# Mutating a nanobody against an Aquificota cupin

The target was a cupin from Aquificota, possibly one domain of a larger protein. The nanobody's site covered several β-strands and their adjoining loops.

Target sequence: MAQVVSTQEREFSPLSPTKKVLLNQEGLRSILFCLKEGQRIPLHTSPYRVITLVLSGRGMFFLGSEENSVELKEGDYVFYERQEPHGFYALEDMVVLAFVF

Starting nanobody (VHH): AVQLQASGGGFVQPGGSLRLSCAASGFTFPIDNMGWFRQAPGKEREFVSYINAYGFFKYYEDSVKGRFTISRDNSKNTVYLQMNSLRAEDTATYYCAALVFLEGRDGFDLEYYWGQGTQVTVSS

The two are predicted to dock like this:
């Protein structure tokens, strides 16, 4: 059954990224991250495929390693395969929507 | 067991300086952002400053900007707060905090660790 989900409730924290699960169904989650400038989701792996979409701001997105990173801005997204190391840090206050499937 | 050991508090006259430090130990995962909060009696704990894992993004609450400087030494897992031009309203218990990413259901989880506070008292 369809579910309507909003990304407009955006909460930032002065110490850390915030993480809010917006949709949690079997085989699919969506997660909203809000990062103040300089905050990071460190390089890590996941057994799932991941799409990360920038809703606001801009940041550096890790493509397998921190040395292989690219700047993404509002409207850009990146797809990661299972077990592909990924992460990102904010170059300015940034909102990221992740789909994990 | 994860521990954050804050030190460097004390009594100081207005206009004086103190340097706080907070050493982290017992972490099995890398420490990310670190920062300082403070709480005066009868008030809510308030943000003072934080520094990112790379050490070059630093943020300060407006009332301390220009007077306080945060820094970190990642080889010692230690964060510092240099407090200059201290005022009576800076009197508070100062707490350090560290963000750690742990393995969890989503591939990782976010956990905030707080140290024991160190008292700073600024009085004429």
């Amino acid at each position: 059954m369809a579910q309507v989900v909003s990304t407009q409730e955006r909460e930032f924290s002065p110490l850390s990224p915030t993480k809010k699960v917006l949709l949690n169904q079997e085989g699919l989650r969506s997660i909203l991250f809000c990062l103040k400038e300089g905050q990071r989701i460190p390089l890590h792996t996941s057994p799932y495929r991941v799409i990360t979409l920038v809703l606001s701001g801009r940041g550096m997105f890790f493509l397998g390693s921190e040395e292989n990173s690219v700047e993404l801005k509002e409207g850009d997204y990146v797809f990661y395969e299972r077990q592909e190391p990924h992460g990102f840090y904010a170059l300015e206050d940034m909102v990221v929507l992740a789909f994990v499937f | 067991a994860v521990q954050l050991q804050a030190s460097g508090g004390g009594f100081v006259q207005p206009g004086g300086s103190l340097r706080l430090s907070c050493a982290a130990s017992g972490f099995t995962f890398p420490i990310d952002n670190m920062g300082w909060f403070r709480q005066a009696p009868g008030k809510e704990r308030e943000f003072v400053s934080y520094i990112n894992a790379y050490g070059f993004f630093k943020y300060y609450e407006d009332s301390v900007k220009g007077r306080f400087t945060i820094s970190r030494d990642n080889s010692k897992n230690t964060v510092y707060l240099q407090m200059n031009s201290l005022r009576a309203e800076d009197t508070a218990t100062y707490y350090c905090a560290a963000l750690v990413f742990l393995e969890g259901r989503d591939g990782f989880d976010l956990e905030y660790y707080w140290g024991q506070g160190t008292q700073v008292t600024v009085s004429s």

The site combined a loop running from Ser13 to Pro17, exposed backbone at Glu37 and Gly38, a largely nonpolar patch around Phe33, Ile41, Pro42 and His44, and the positively charged Lys19, Arg29 and Arg40. Numbering is sequential along each chain and follows no antibody scheme.

All structures and effects on binding were computed, with none measured experimentally. Each design was made from the template, the best design up to that point, and compared with it.

## 1. Tyr54→Asp

Tyr54→Asp in CDR2 decreased predicted affinity. The tyrosine had hydrogen-bonded to target Arg40 and Glu66 and packed against both and Tyr89, whereas the mutant could not be placed reliably. Aspartate probably lacked the ring's reach and surface, and Glu66 may have repelled it.

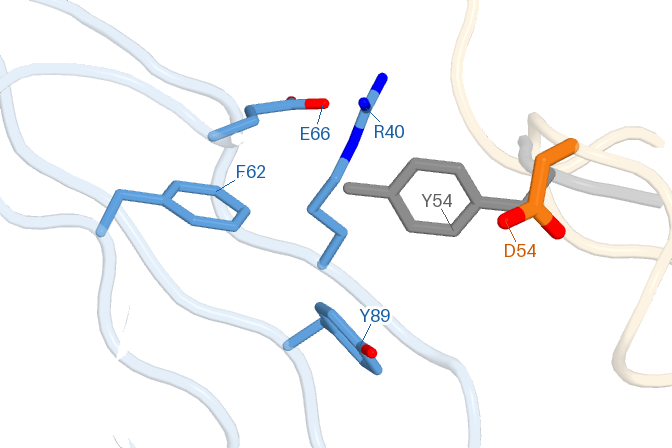
Tyr54→Asp overlaid on the template's pose, with the old side chain gray, the new one orange, and target Arg40, Phe62, Glu66 and Tyr89 blue. These views use one predicted model apiece and draw its polar contacts as dashes; some don't hold up in repeat predictions, and the text doesn't count them.

## 2. Tyr50→Met, Tyr59→Asn and Leu110→Phe

With Tyr50→Met and Tyr59→Asn in CDR2 and Leu110→Phe in CDR3, the design was a better predicted binder and became the template. Both tyrosines gave up hydrogen bonds to target Glu37. Met50 lay against target Leu15 instead of Pro14, and Asn59 made little contact. Where Leu110 had grazed target Pro17, phenylalanine packed against Pro17 and Ile41. Added nonpolar contact may have outweighed the lost bonds, but no single mutation could be credited.

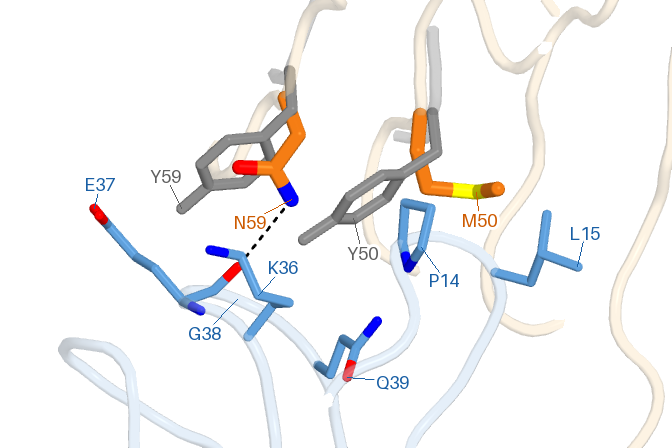
Tyr50→Met and Tyr59→Asn with target Pro14, Leu15 and Lys36 to Gln39.

## 3. Asn59→Tyr

The reversion Asn59→Tyr left predicted affinity about the same and was not kept. Unlike asparagine, tyrosine packed against target Glu37 and hydrogen-bonded to the Glu37 and Gly38 backbone. Binder Asp106, however, lost its salt bridge to target Lys19, which may have offset the gain.

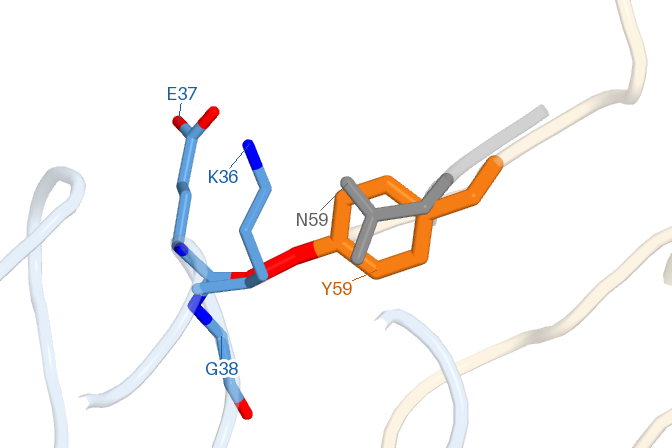
Asn59→Tyr beside target Lys36, Glu37 and Gly38.

## 4. Met50→Trp

Met50→Trp gave a comparable predicted binder, so methionine stayed. Tryptophan traded contact with target Leu15 for packing against Pro14, Glu37, Gly38 and Gln39, plus a hydrogen bond to the Pro14 backbone. The position apparently had room for a large ring, though the contacts did not explain why it brought no benefit.

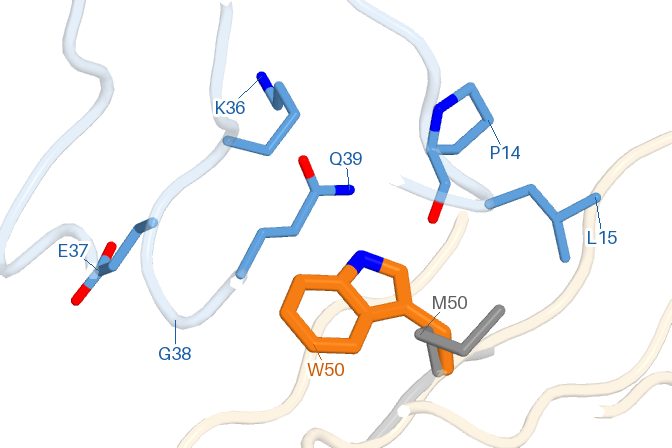
Met50→Trp among target Pro14, Leu15 and Lys36 to Gln39.

## 5. Asn52→Leu

Asn52→Leu in CDR2 decreased predicted affinity sharply. Asparagine had rested on target Gly38 and hydrogen-bonded to its backbone, and no dependable binding mode emerged without it. Leucine is similar in size but has no polar side-chain group, which suggested that the hydrogen bond mattered.

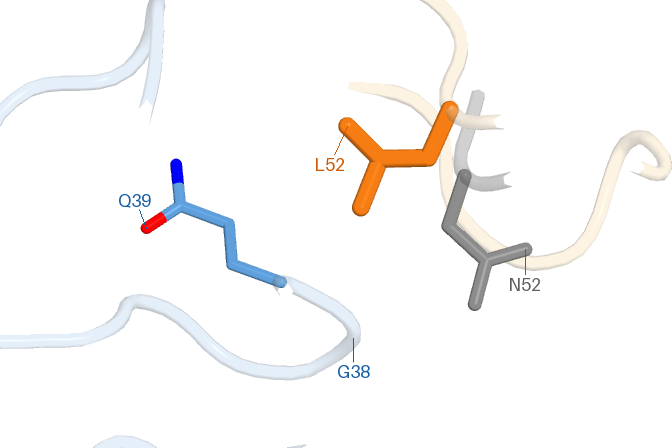
Asn52→Leu next to target Gly38 and Gln39.

## 6. Asp32→Glu, Ala53→Asp and Phe101→Ile

Combining Asp32→Glu in CDR1, Ala53→Asp in CDR2 and Phe101→Ile in CDR3 produced a much poorer predicted binder. In the template, Asp32 formed a salt bridge with target Arg40, Ala53 brushed the same arginine, and Phe101 lay against target Pro42. The mutant's position on the target was uncertain, and this design alone could not separate the three effects.

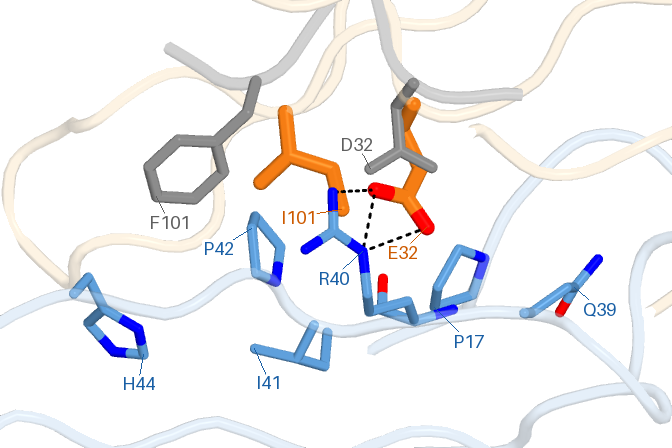
Phe101→Ile and Asp32→Glu with target Pro17, Arg40, Ile41, Pro42 and His44.

## 7. Asp106→Trp

After Asp106→Trp in CDR3, predicted affinity was essentially unchanged, and the template stood. Salt bridges to target Lys19 and Arg29 gave way to packing against Arg29 and a hydrogen bond to it from the binder's backbone. Either these contacts compensated or the salt bridges had contributed little, as is common for charges exposed to water.

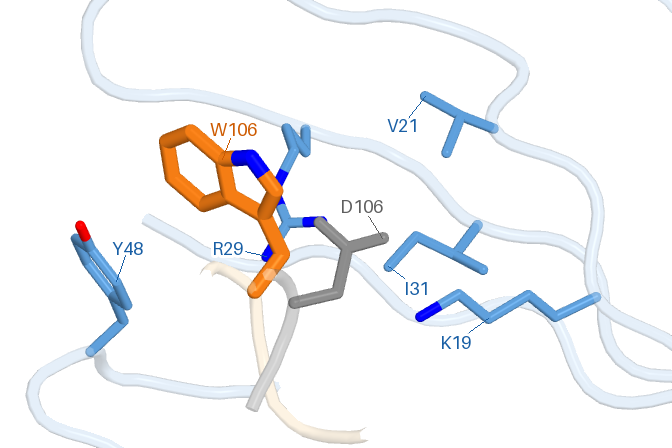
Asp106→Trp near target Lys19, Val21, Arg29, Ile31 and Tyr48.

## 8. Asp32→Phe, Ala53→Gly and Phe108→Leu

Asp32→Phe, Ala53→Gly and Phe108→Leu together greatly decreased predicted affinity. They removed the charge paired with target Arg40, a methyl group near it, and the CDR3 ring that had packed against target Phe33, Ile41 and His44. No trustworthy complex was obtained. The missing salt bridge was a plausible cause, but the other mutations could have contributed.

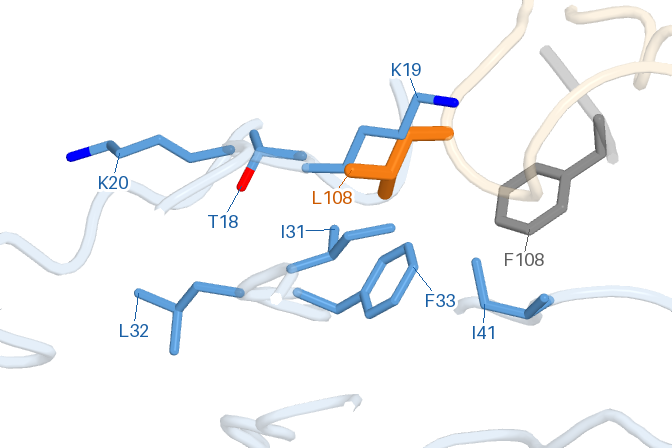
Phe108→Leu overlaid on the template's pose, near target Lys19, Ile31, Phe33 and Ile41.

## 9. Asp32→Asn

Asp32→Asn alone made the design a far poorer predicted binder. Asparagine has nearly the shape of aspartate but cannot form its salt bridge with target Arg40, and the mutant found no well-defined placement. This pointed to the negative charge as the important property.

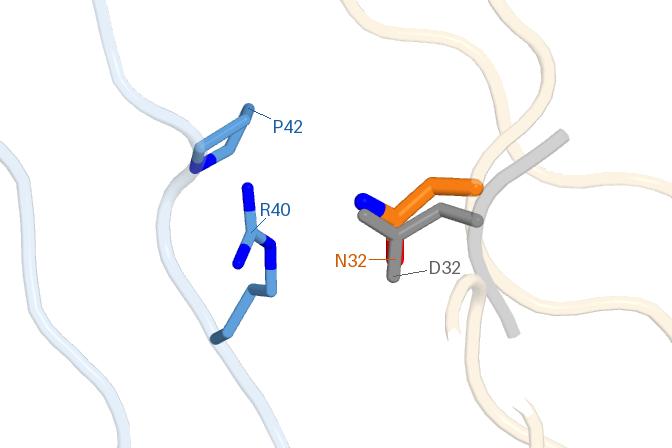
Asp32→Asn beside target Arg40 and Pro42.

## 10. Ala53→Gln, Phe108→Gln and Tyr112→Arg

The design carrying Ala53→Gln, Phe108→Gln and Tyr112→Arg was a poorer predicted binder. It put a longer side chain near target Arg40 and lost two CDR3 rings, Phe108 from the nonpolar patch and Tyr112 from target Leu15 and Ser16. Reduced packing may have been responsible, but the modelled complex was too uncertain to show new contacts.

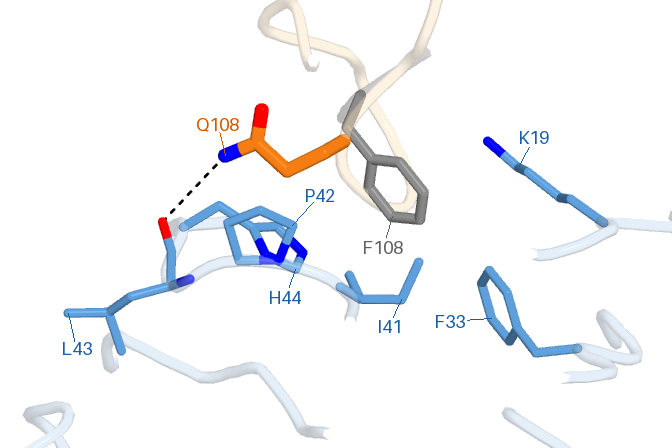
Phe108→Gln, one of this design's mutations, with target Lys19, Phe33 and Ile41 to His44.

## 11. Phe108→Gln

On its own, Phe108→Gln made no clear difference to predicted affinity and was not adopted. Glutamine left target Phe33 and Ile41, packed against Pro42 and His44, and hydrogen-bonded through its backbone to Lys19. That lysine also gained contact with binder Phe110 and lost its salt bridge to binder Asp106. The decrease in design 10 therefore probably involved Ala53→Gln, Tyr112→Arg or the combination of mutations.

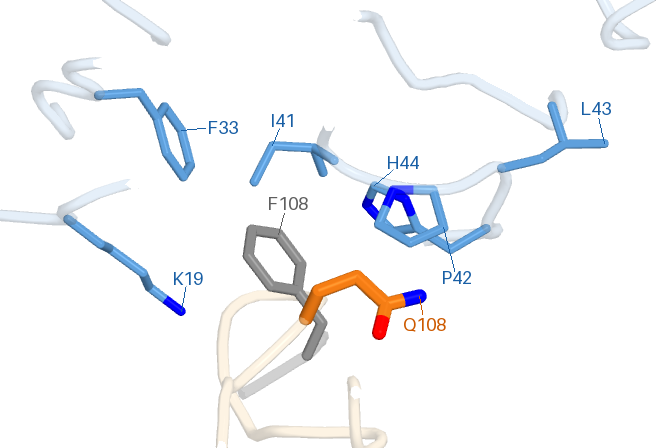
Phe108→Gln alone, with target Lys19, Phe33 and Ile41 to His44.

## 12. Asn59→Gln

Asn59→Gln yielded a similar predicted binder, and asparagine was retained. The longer amide reached the backbone of target Glu37 with a hydrogen bond. Elsewhere, binder Asp106 lost its salt bridge to target Lys19, and binder Phe108 lost its packing against target Ile41. As in design 3, extra bonding here brought no net gain.

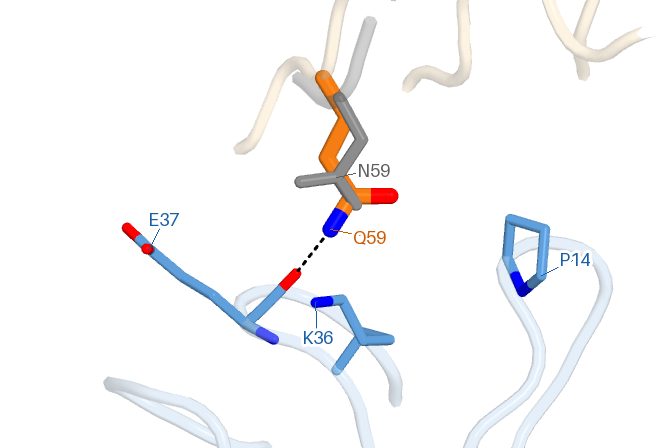
Asn59→Gln near target Pro14, Lys36 and Glu37.

## 13. Asn52→Gln

With Asn52→Gln, predicted affinity decreased steeply. Glutamine kept the amide that had bonded to the backbone of target Gly38, yet the mutant had no convincing fit to the target. Together with design 5, this suggested that the position needed both a polar group and a short side chain.

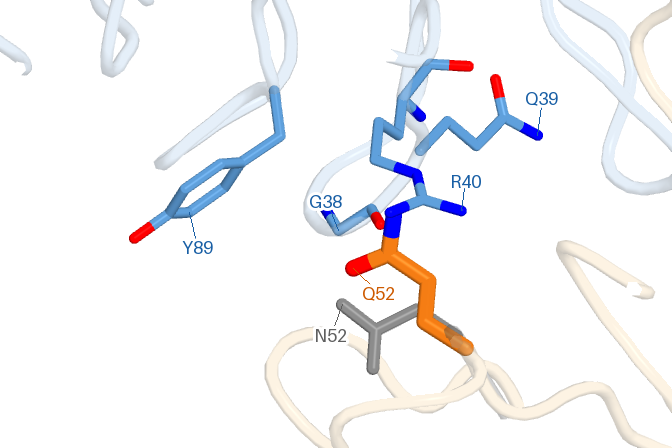
Asn52→Gln overlaid on the template's pose, with target Gly38, Gln39, Arg40 and Tyr89.

## 14. Leu99→Val

Leu99→Val in CDR3 gave a much better predicted binder, which became the template. Leucine had packed against target Ser16, while valine contacted Leu15 as well. Elsewhere, binder Phe37 gained packing against target Pro14, and binder Glu103 against target His44. Binder Asp106 gained a backbone hydrogen bond to target Arg29 but lost its salt bridge to Lys19. The shorter, β-branched side chain may have let the nanobody settle more closely across the site.

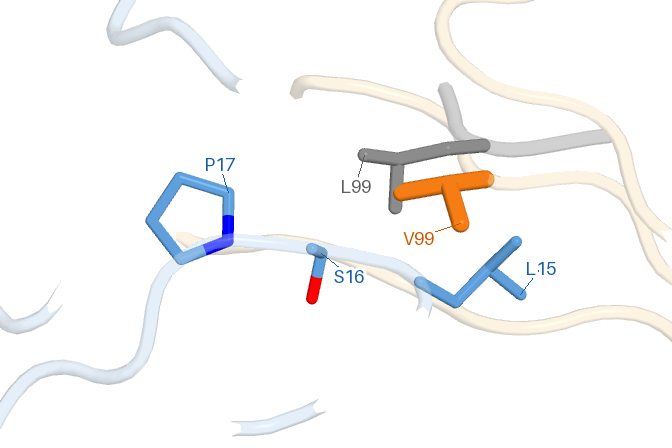
Leu99→Val beside target Leu15, Ser16 and Pro17.

## 15. Asp32→Gly

Asp32→Gly caused a large decrease in predicted affinity. Glycine offered nothing to pair with target Arg40, and the complex could not be modelled with confidence. Added loop flexibility may have contributed, but loss of charge was the feature shared with Asp32→Asn.

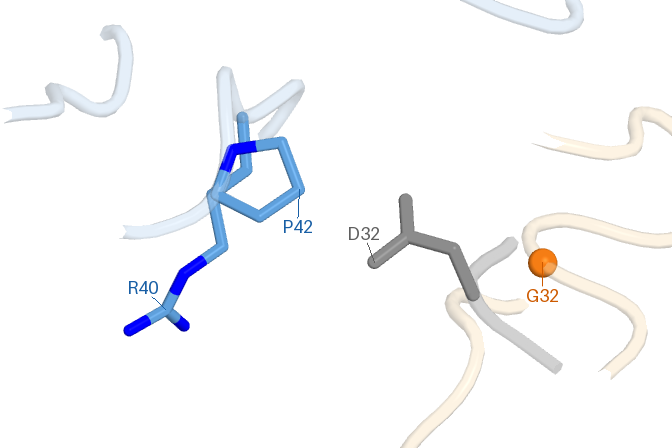
Asp32→Gly with target Arg40 and Pro42.

## 16. Asp32→Glu

Asp32→Glu increased predicted affinity and was carried forward. Glutamate preserved the salt bridge to target Arg40 and added packing against Pro42, probably through its extra methylene group. This shifted suspicion for design 6 toward Ala53→Asp and Phe101→Ile, although that design had a different template.

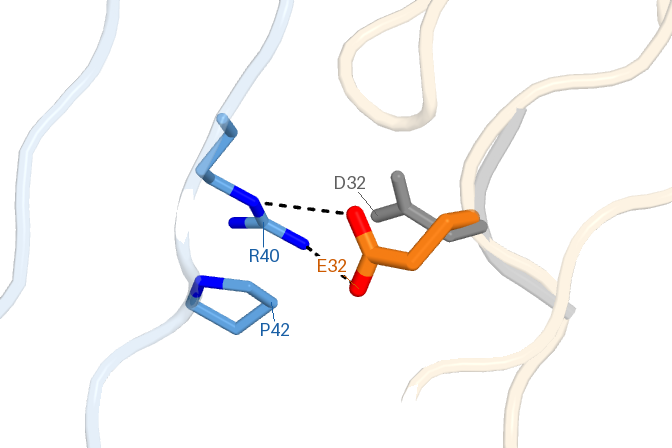
Asp32→Glu with target Arg40 and Pro42.

## 17. Met50→Tyr, Ala53→His and Asn59→Tyr

Met50→Tyr, Ala53→His and Asn59→Tyr together made a poorer predicted binder. Tyr50 kept contact with target Leu15 and added Gln39, while His53 packed against target Arg40. Tyr59 lay against target Lys36, losing the hydrogen bond that Asn59 made to the Glu37 backbone in this template. That loss, or crowding by three larger side chains, may have outweighed the added packing.

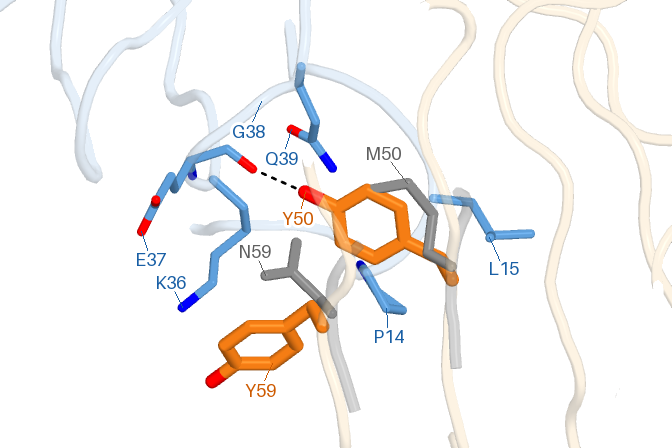
Met50→Tyr and Asn59→Tyr with target Pro14, Leu15 and Lys36 to Gln39.

## 18. Phe101→Val

Phe101→Val greatly decreased predicted affinity. The ring had spanned target Pro42 and His44, whereas valine reached only Pro42. Binder Glu103 and Phe110 also lost their packing against His44 and Pro42, respectively. Binder Asp106 swapped its backbone hydrogen bond to target Arg29 for a salt bridge, and binder Asp109 gained a salt bridge to target Lys19. These charge pairs apparently could not replace the lost packing.

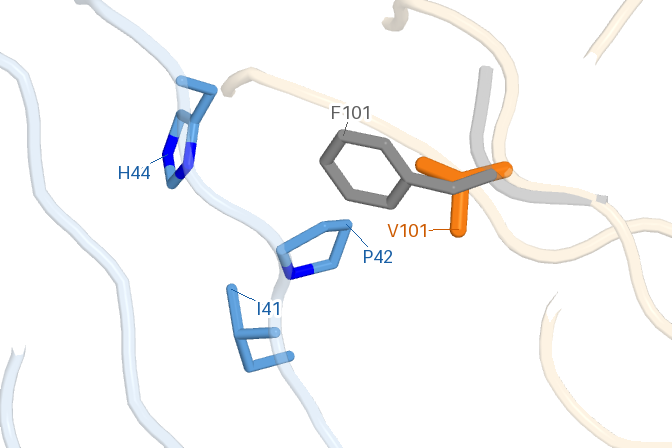
Phe101→Val beside target Ile41, Pro42 and His44.

## The resulting design and the target's preferences

Design 16 was the best overall and a much better predicted binder than the starting nanobody, with a confidently modelled interface. It carried Asp32→Glu, Tyr50→Met, Tyr59→Asn, Leu99→Val and Leu110→Phe.

Final sequence: AVQLQASGGGFVQPGGSLRLSCAASGFTFPIENMGWFRQAPGKEREFVSMINAYGFFKNYEDSVKGRFTISRDNSKNTVYLQMNSLRAEDTATYYCAAVVFLEGRDGFDFEYYWGQGTQVTVSS

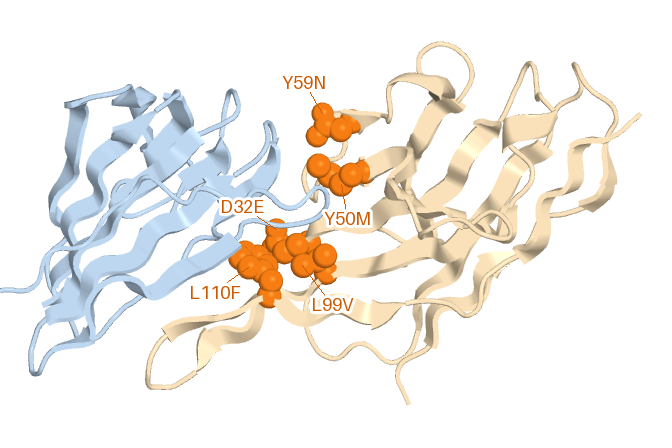
The final complex, with the target pale blue, the binder pale orange and side chains that differ from the start as orange spheres.

Around target Gly38 and Arg40, the predictions favored specific polar contacts: an acidic residue at binder position 32, preferably glutamate, asparagine at 52 to meet the exposed backbone, and tyrosine over aspartate at 54. For packing, they favored phenylalanine at 101 across target Pro42 and His44, and a compact valine at 99 against target Leu15 and Ser16. Binder Met50, Phe110 and Tyr112 extended that packing, though none was shown individually to be needed.

Binder positions 50, 59, 106 and 108 tolerated the single mutations tried, and new contacts there did not increase predicted affinity. The predictions argued against removing the charge at 32, lengthening the side chain at 52 or making it nonpolar, and replacing the rings at 54 or 101 with short side chains.